# Designing a nanobody against a Dabb family protein

The target is a Dabb family protein from Mycobacteriales, possibly a single domain of it. The site spans helices, strands and loops, mixing aromatic and aliphatic side chains with charged ones.

Target sequence: TSHTPPPARHQGAPSPAGYAEPARIYRALLVAVDPRTDPAQVATFESETAAMPDYIHTIGASQLSRDDSGSGWTHVWEQEFTDLDGLTGPYMTHPYHWAHIDRWFDPERGSKIVTRLCHSFGALAWPVLPAT

Starting nanobody: QVQLQESGGGLVQAGGSLRLSCAASGSTFLILAMGWYRQAPGKEREFVAGINRGGRTKYADSVKGRFTISRDNDTVYLQMNSLKPEDTAVYYCAAGYSDFGFPSGFLDYWGQGTQVTVSS

Co-folded model of the target and the binder:
């Protein structure tokens, strides 16, 4: 249940079509990219991450934003999936995820730039991110 | 608070087998990654094996072909065959909410460990 704001329940208003809207899975990741990283590498990370829904169709929405608040985190990555199976199945096993996303996080790869990661989940009654 | 409880450690002769188990409880979020690390006396903790919720596995080179990781929801297992004295260590279960947990160390929770001792 969910999210700023997390509408776990509709107060008195009926859903369209006479039944509850499907729940969505919302996930937010706080990402810290090493500040010494070449800006061209950061741009590539951002571009490859933004393209993920083009390959993994169970992603209903995805947004990667820079955080310049001074918090120590550099990016906020938000995703929505239409159901849990879409996250735990096709998303988790997709070759694009391994080839183009994991490489920025994996210490066994020379391309690792992410030094800290924190995340949370929620359920949404309604989409909150722009559709991809 | 997530709690991880390991079991199945013990003393075994070289060439023998053990099966480790780890159950996670108390999570309010979906656990995406579970795995095993180990630490021998005087050495740094090292990755052994990991499995994500989608079934993708990863193994340290030193255990490939001998160890098999598997998972049933929030319980993870490590089947350890053809054990060698150099496998002697405390084995730690770890779990996290990241799809990037192996061997990255982006794991949020750690068990207290179970001793595995392989005699020659």
């Amino acid at each position: 249940t969910s999210h700023t704001p997390p509408p776990a329940r509709h107060q008195g208003a009926p859903s369209p079509a006479g039944y509850a809207e499907p729940a969505r899975i919302y996930r937010a990741l706080l990402v810290a990219v090493d500040p010494r990283t070449d800006p061209a590498q950061v741009a590539t990370f951002e571009s490859e991450t933004a393209a993920m829904p083009d390959y993994i169709h169970t992603i209903g929405a995805s947004q990667l934003s820079r955080d310049d608040s001074g918090s120590g985190w550099t990016h906020v990555w938000e995703q929505e999936f239409t159901d849990l199976d879409g996250l735990t199945g096709p998303y988790m096993t997709h070759p694009y995820h391994w080839a183009h996303i994991d490489r920025w996080f994996d210490p066994e790869r020379g391309s690792k730039i992410v030094t800290r990661l924190c995340h949370s989940f929620g359920a949404l009654a309604w989409p909150v991110l722009p559709a991809t | 608070q997530v709690q991880l409880q390991e079991s199945g450690g013990g003393l075994v002769q070289a060439g023998g087998s053990l099966r480790l188990s780890c159950a996670a409880s108390g999570s309010t979020f979906l656990i995406l990654a579970m795995g095993w690390y180990r630490q021998a006396p005087g050495k740094e903790r090292e990755f052994v094996a990991g499995i994500n919720r989608g079934g993708r596995t990863k193994y340290a080179d030193s255990v490939k072909g001998r160890f098999t990781i598997s998972r049933d929801n929030d319980t993870v297992y490590l089947q350890m065959n053809s054990l060698k004295p150099e496998d002697t260590a405390v084995y730690y279960c770890a779990a996290g909410y990241s799809d990037f947990g192996f061997p990255s160390g982006f794991l949020d929770y750690w068990g207290q460990g179970t001793q595995v001792t392989v005699s020659s």

All structures and outcomes here are computed rather than measured, with each swap judged by how a predictive model rates the interface. Numbering runs sequentially along each chain, without an antibody scheme. Swaps are always in the binder, and each candidate is built on and compared with the current lead, the best design so far.

## D99N

In CDR3, D99 forms a salt bridge with target R27, hydrogen-bonds to target Y91 and H97, and touches target M92. What happens when it becomes a neutral amide?

Computed binding goes down, and the starting design stays. No reliable pose emerges, but since asparagine nearly matches aspartate in shape, the lost charge is the likely cause.

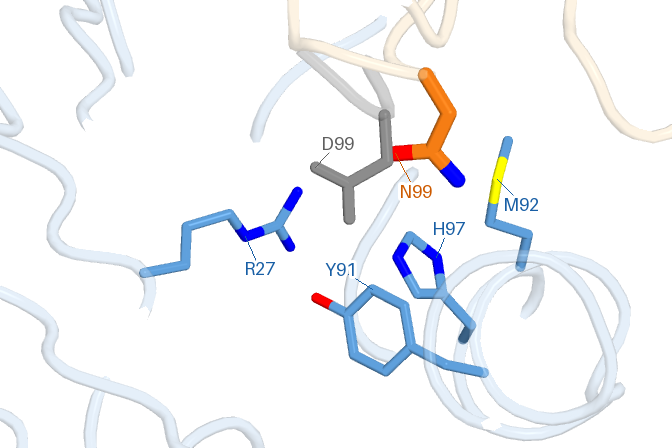
D99N near target R27, Y91, M92 and H97, with the old side chain gray, the new one orange and target residues blue. Only one of the repeated predictions is pictured each time, with dashes for its possible hydrogen bonds; only those that persist from model to model count as bonds in the text.

## N52D

N52 in CDR2 rests against target M92. How does an acid fare here?

Predicted affinity increases, making this the current lead. D52 still touches target M92 and the pose shifts, though that contact alone does not explain the gain.

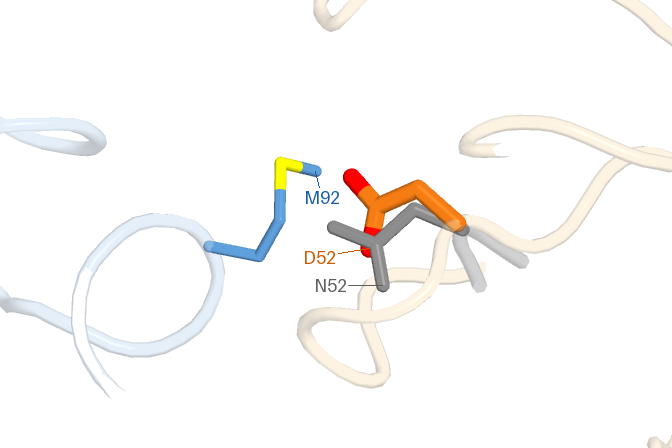
N52D beside target M92.

## F29Y

In the current lead, F29 of CDR1 lies against target L84. What does adding a hydroxyl do?

The candidate is expected to be a stronger binder, and Y29 is kept. It meets the same target residue, leaving the reason unclear.

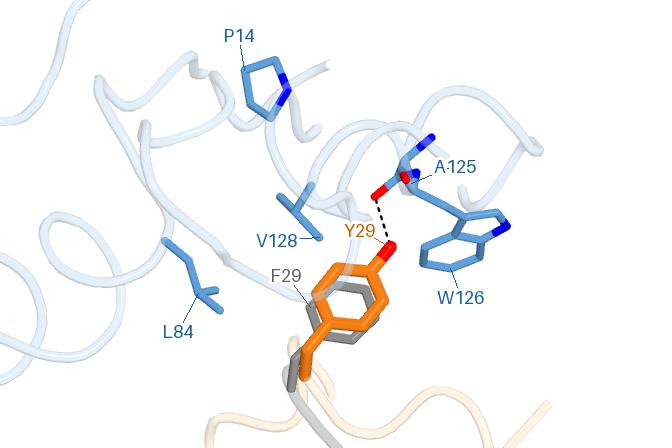
F29Y with target P14, L84 and W126.

## K58R/G105D/F106W

K58 in CDR2 pairs with target D106 and E108. In CDR3, G105 has no steady partner, while F106 lies on target F105 and V114 through L117. What follows from changing all three?

Computed binding goes up, and all three swaps carry forward. R58 keeps the salt bridge to target D106, only touches target E108, and sits near the like charge of target R109. D105 gains a salt bridge to target K112. W106 retains the old contacts, reaches target K112 and hydrogen-bonds to the backbone of target F105. The new charge pair and indole hydrogen bond plausibly help, but no swap is isolated, and neighboring CDR3 contacts also change.

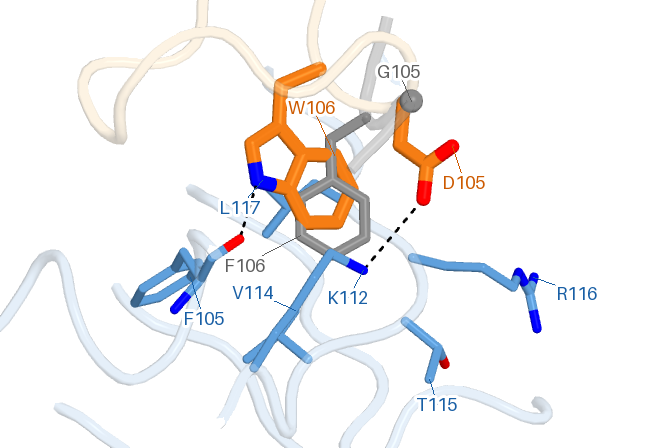
F106W and G105D with target F105, K112 and V114 through L117.

## Y29F

Binder Y29 now leans on target P16. Does removing its hydroxyl matter in this setting?

Predicted affinity is about unchanged, so Y29 stays. F29 touches target L84 instead, suggesting that tyrosine's earlier advantage depends on its surroundings.

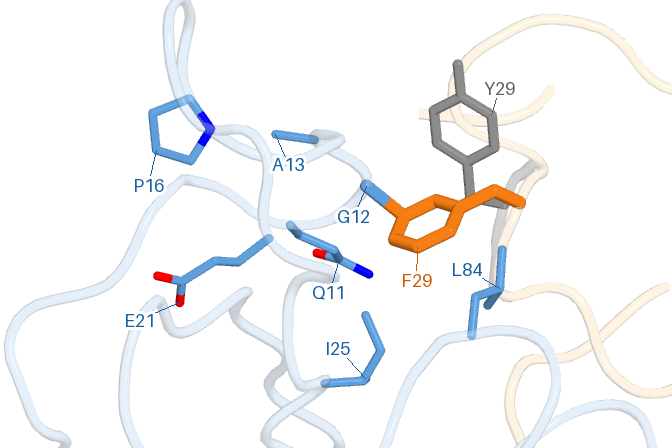
Y29F with target residues including P16 and L84.

## L30N/R56S/F100G

L30 in CDR1 touches target F121. R56 in CDR2 lies on target W98 and pairs with target D102. F100 in CDR3 nestles among target L29, W77, I101, F105 and L117. How do two small polar residues and a glycine compare?

This candidate scores far below the current lead and cannot be placed reliably. Emptying the hydrophobic pocket around binder F100 is a plausible cause, although the other swaps may contribute.

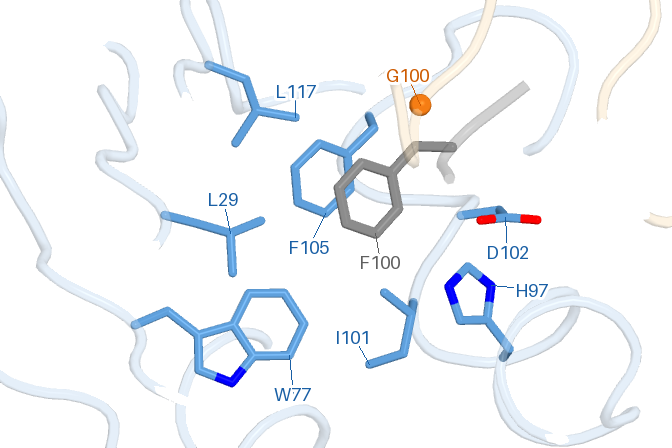
F100G amid target L29, W77, I101, F105 and L117.

## L30M/Y97F/D108S

Binder L30 touches target F121. In CDR3, Y97 contacts target H119 and F121, and D108 has no lasting contact. What is the effect of swapping them together?

Predicted affinity decreases, and the set is dropped. M30 and F97 keep the same partners and S108 has none, so the contacts do not explain the decline.

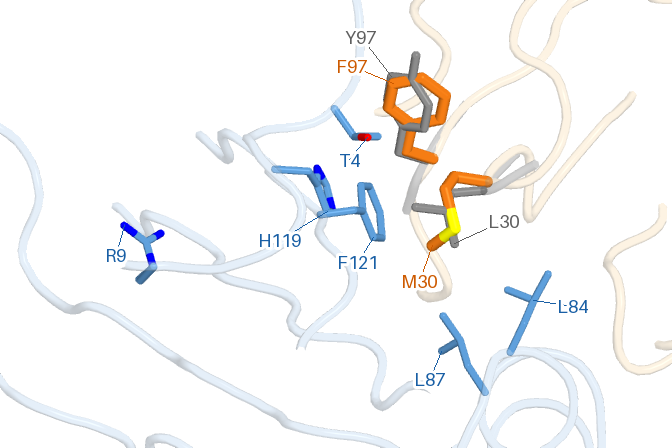
Y97F and L30M near target L84, L87, H119 and F121.

## D99I

Binder D99 still bonds to target R27, Y91 and H97. What if a branched hydrocarbon takes its place?

Computed binding goes down sharply, with no dependable pose, and D99 stays. Isoleucine's side chain offers neither charge nor hydrogen bonds, which probably explains a larger loss than with asparagine.

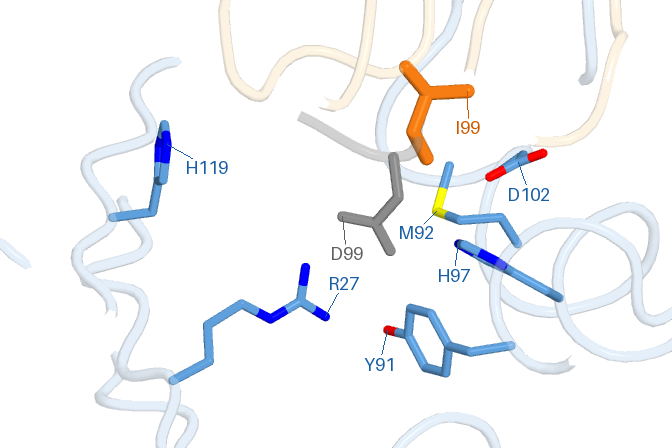
D99I with target R27, Y91, M92 and H97.

## S27R/L30D/Y97V

S27 in CDR1 hydrogen-bonds to the backbone of target A13. Binder L30 and Y97 share target F121, and Y97 also meets target H119. Where does this combination rank?

It scores below the current lead. Binder R27 bonds to the backbone of target F121 and D30 still touches that residue, while V97 keeps only target H119. An acid against an aromatic ring, or the loss of tyrosine's broad face, may outweigh contacts gained elsewhere.

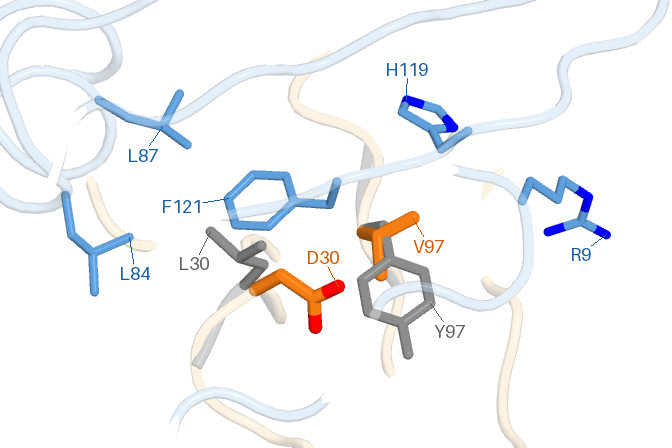
Y97V and L30D near target L84, L87, H119 and F121.

## G54R

G54 in CDR2 only grazes target T88, M92 and T93. What does a long, positive side chain bring?

The result is expected to be a weaker binder, so glycine stays. R54 does add a salt bridge to target D102 and a hydrogen bond to the backbone of target M92. However, binder D99, F100 and P103 each lose a contact, so the cost may lie in disturbing CDR3.

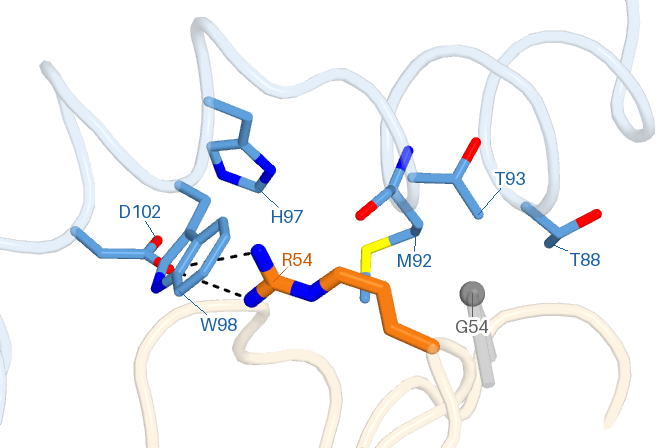
G54R with target T88, M92, T93 and D102.

## P103I

P103 in CDR3 sits against target D106 and P107. How does isoleucine compare?

Computed binding holds about level, and proline is retained. I103 touches target K112 instead, suggesting some tolerance along this target loop.

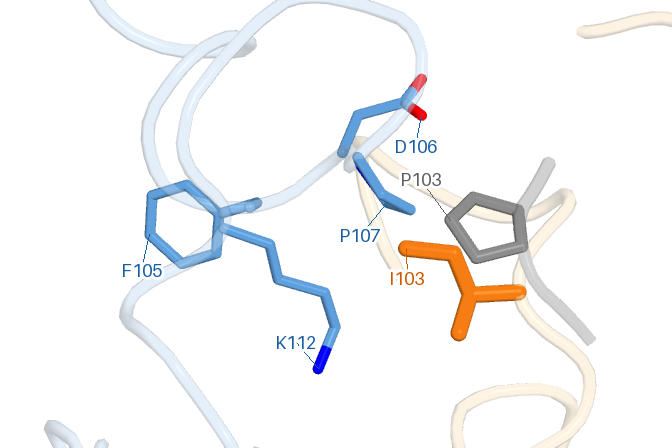
P103I beside target F105, D106, P107 and K112.

## Y29L

Binder Y29 rests on target P16. What happens without an aromatic ring?

The candidate scores about even with the current lead, which stands. Binder L29 contacts target L84, as phenylalanine does, so a ring seems dispensable here.

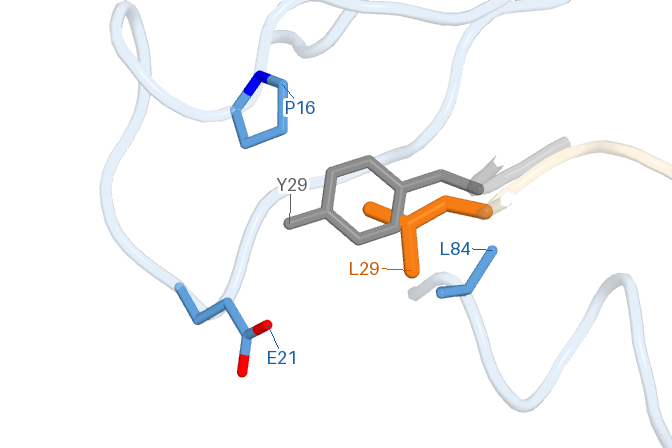
Y29L with target P16, E21 and L84.

## R56K/D99Q/F102Y

Binder R56 engages target W98 and D102, binder D99 bonds to target R27, Y91 and H97, and F102 in CDR3 just brushes target D106. How do three related side chains perform?

Predicted affinity decreases steeply, leaving no trustworthy pose, and none is kept. Losing the charge at binder position 99 fits the earlier results, though the other swaps cannot be cleared.

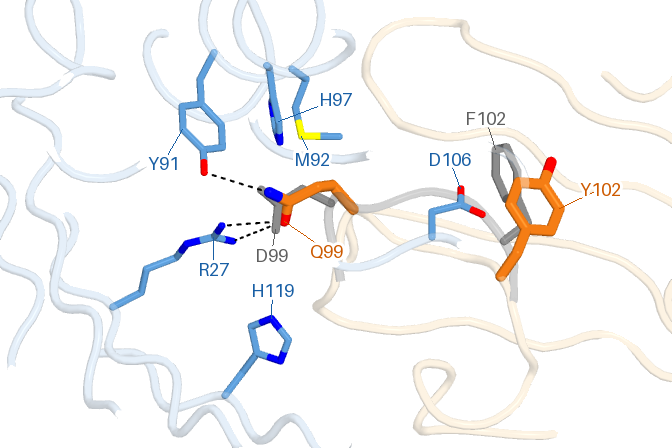
D99Q and F102Y near target R27, Y91, H97 and D106.

## R56M/F100S/W106Q

Binder R56 pairs with target D102, while binder F100 and W106 both contact target F105 and L117, among others. What comes of replacing the charge and both aromatics?

This candidate is expected to be a far weaker binder and is set aside. Its pose is uncertain. Lost hydrophobic burial and a lost salt bridge are likely causes that cannot be separated.

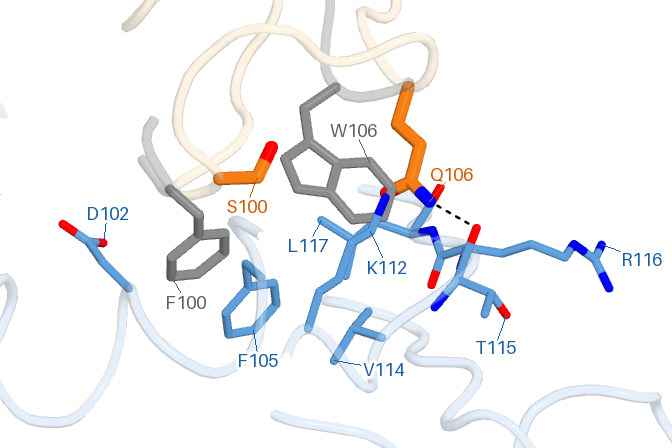
W106Q and F100S with target D102, F105, K112 and V114 through L117.

## L30M

Binder L30 touches target F121. What does methionine do on its own?

Computed binding goes up, giving a new current lead. M30 reaches target I25, R27 and L87 as well as F121, and binder Y29 gains contact with target F121. The longer, flexible chain probably fills this patch better. The earlier decline with L30M therefore seems to stem from Y97F, D108S or the combination.

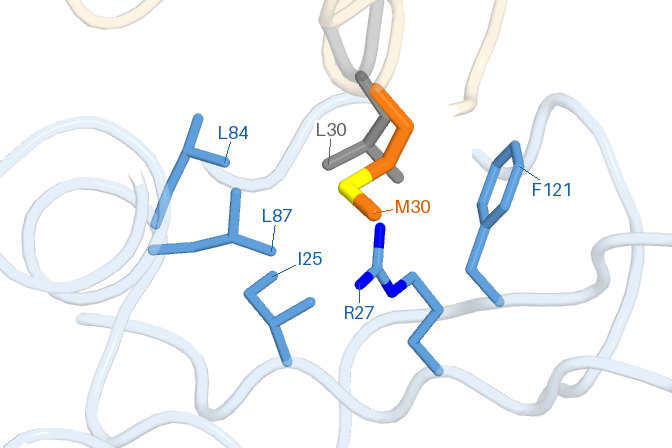
L30M among target I25, R27, L84, L87 and F121.

## What this target wants

The best design carries F29Y/L30M/N52D/K58R/G105D/F106W. It scores far above the start, with a confidently predicted interface.

Final sequence: QVQLQESGGGLVQAGGSLRLSCAASGSTYMILAMGWYRQAPGKEREFVAGIDRGGRTRYADSVKGRFTISRDNDTVYLQMNSLKPEDTAVYYCAAGYSDFGFPSDWLDYWGQGTQVTVSS

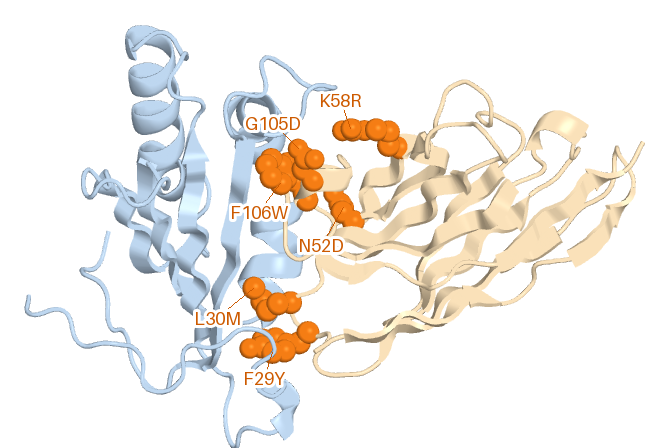
The final complex, with the target pale blue, the binder pale orange and changed side chains as orange spheres.

The predictions favor an interface centered on CDR3. The clearest preference is for aspartate at binder position 99, facing target R27, Y91 and H97. Grouped swaps suggest keeping large aromatics at binder positions 100 and 106, around target F105 and L117, along with binder Y97 and the salt bridges from binder R56, R58 and D105.

Single swaps favor methionine at binder position 30 and aspartate at 52, while positions 29 and 103 tolerate the hydrophobic alternatives tried. The predictions argue against neutralizing binder D99, putting arginine at 54, or combining swaps that strip aromatic side chains from CDR3.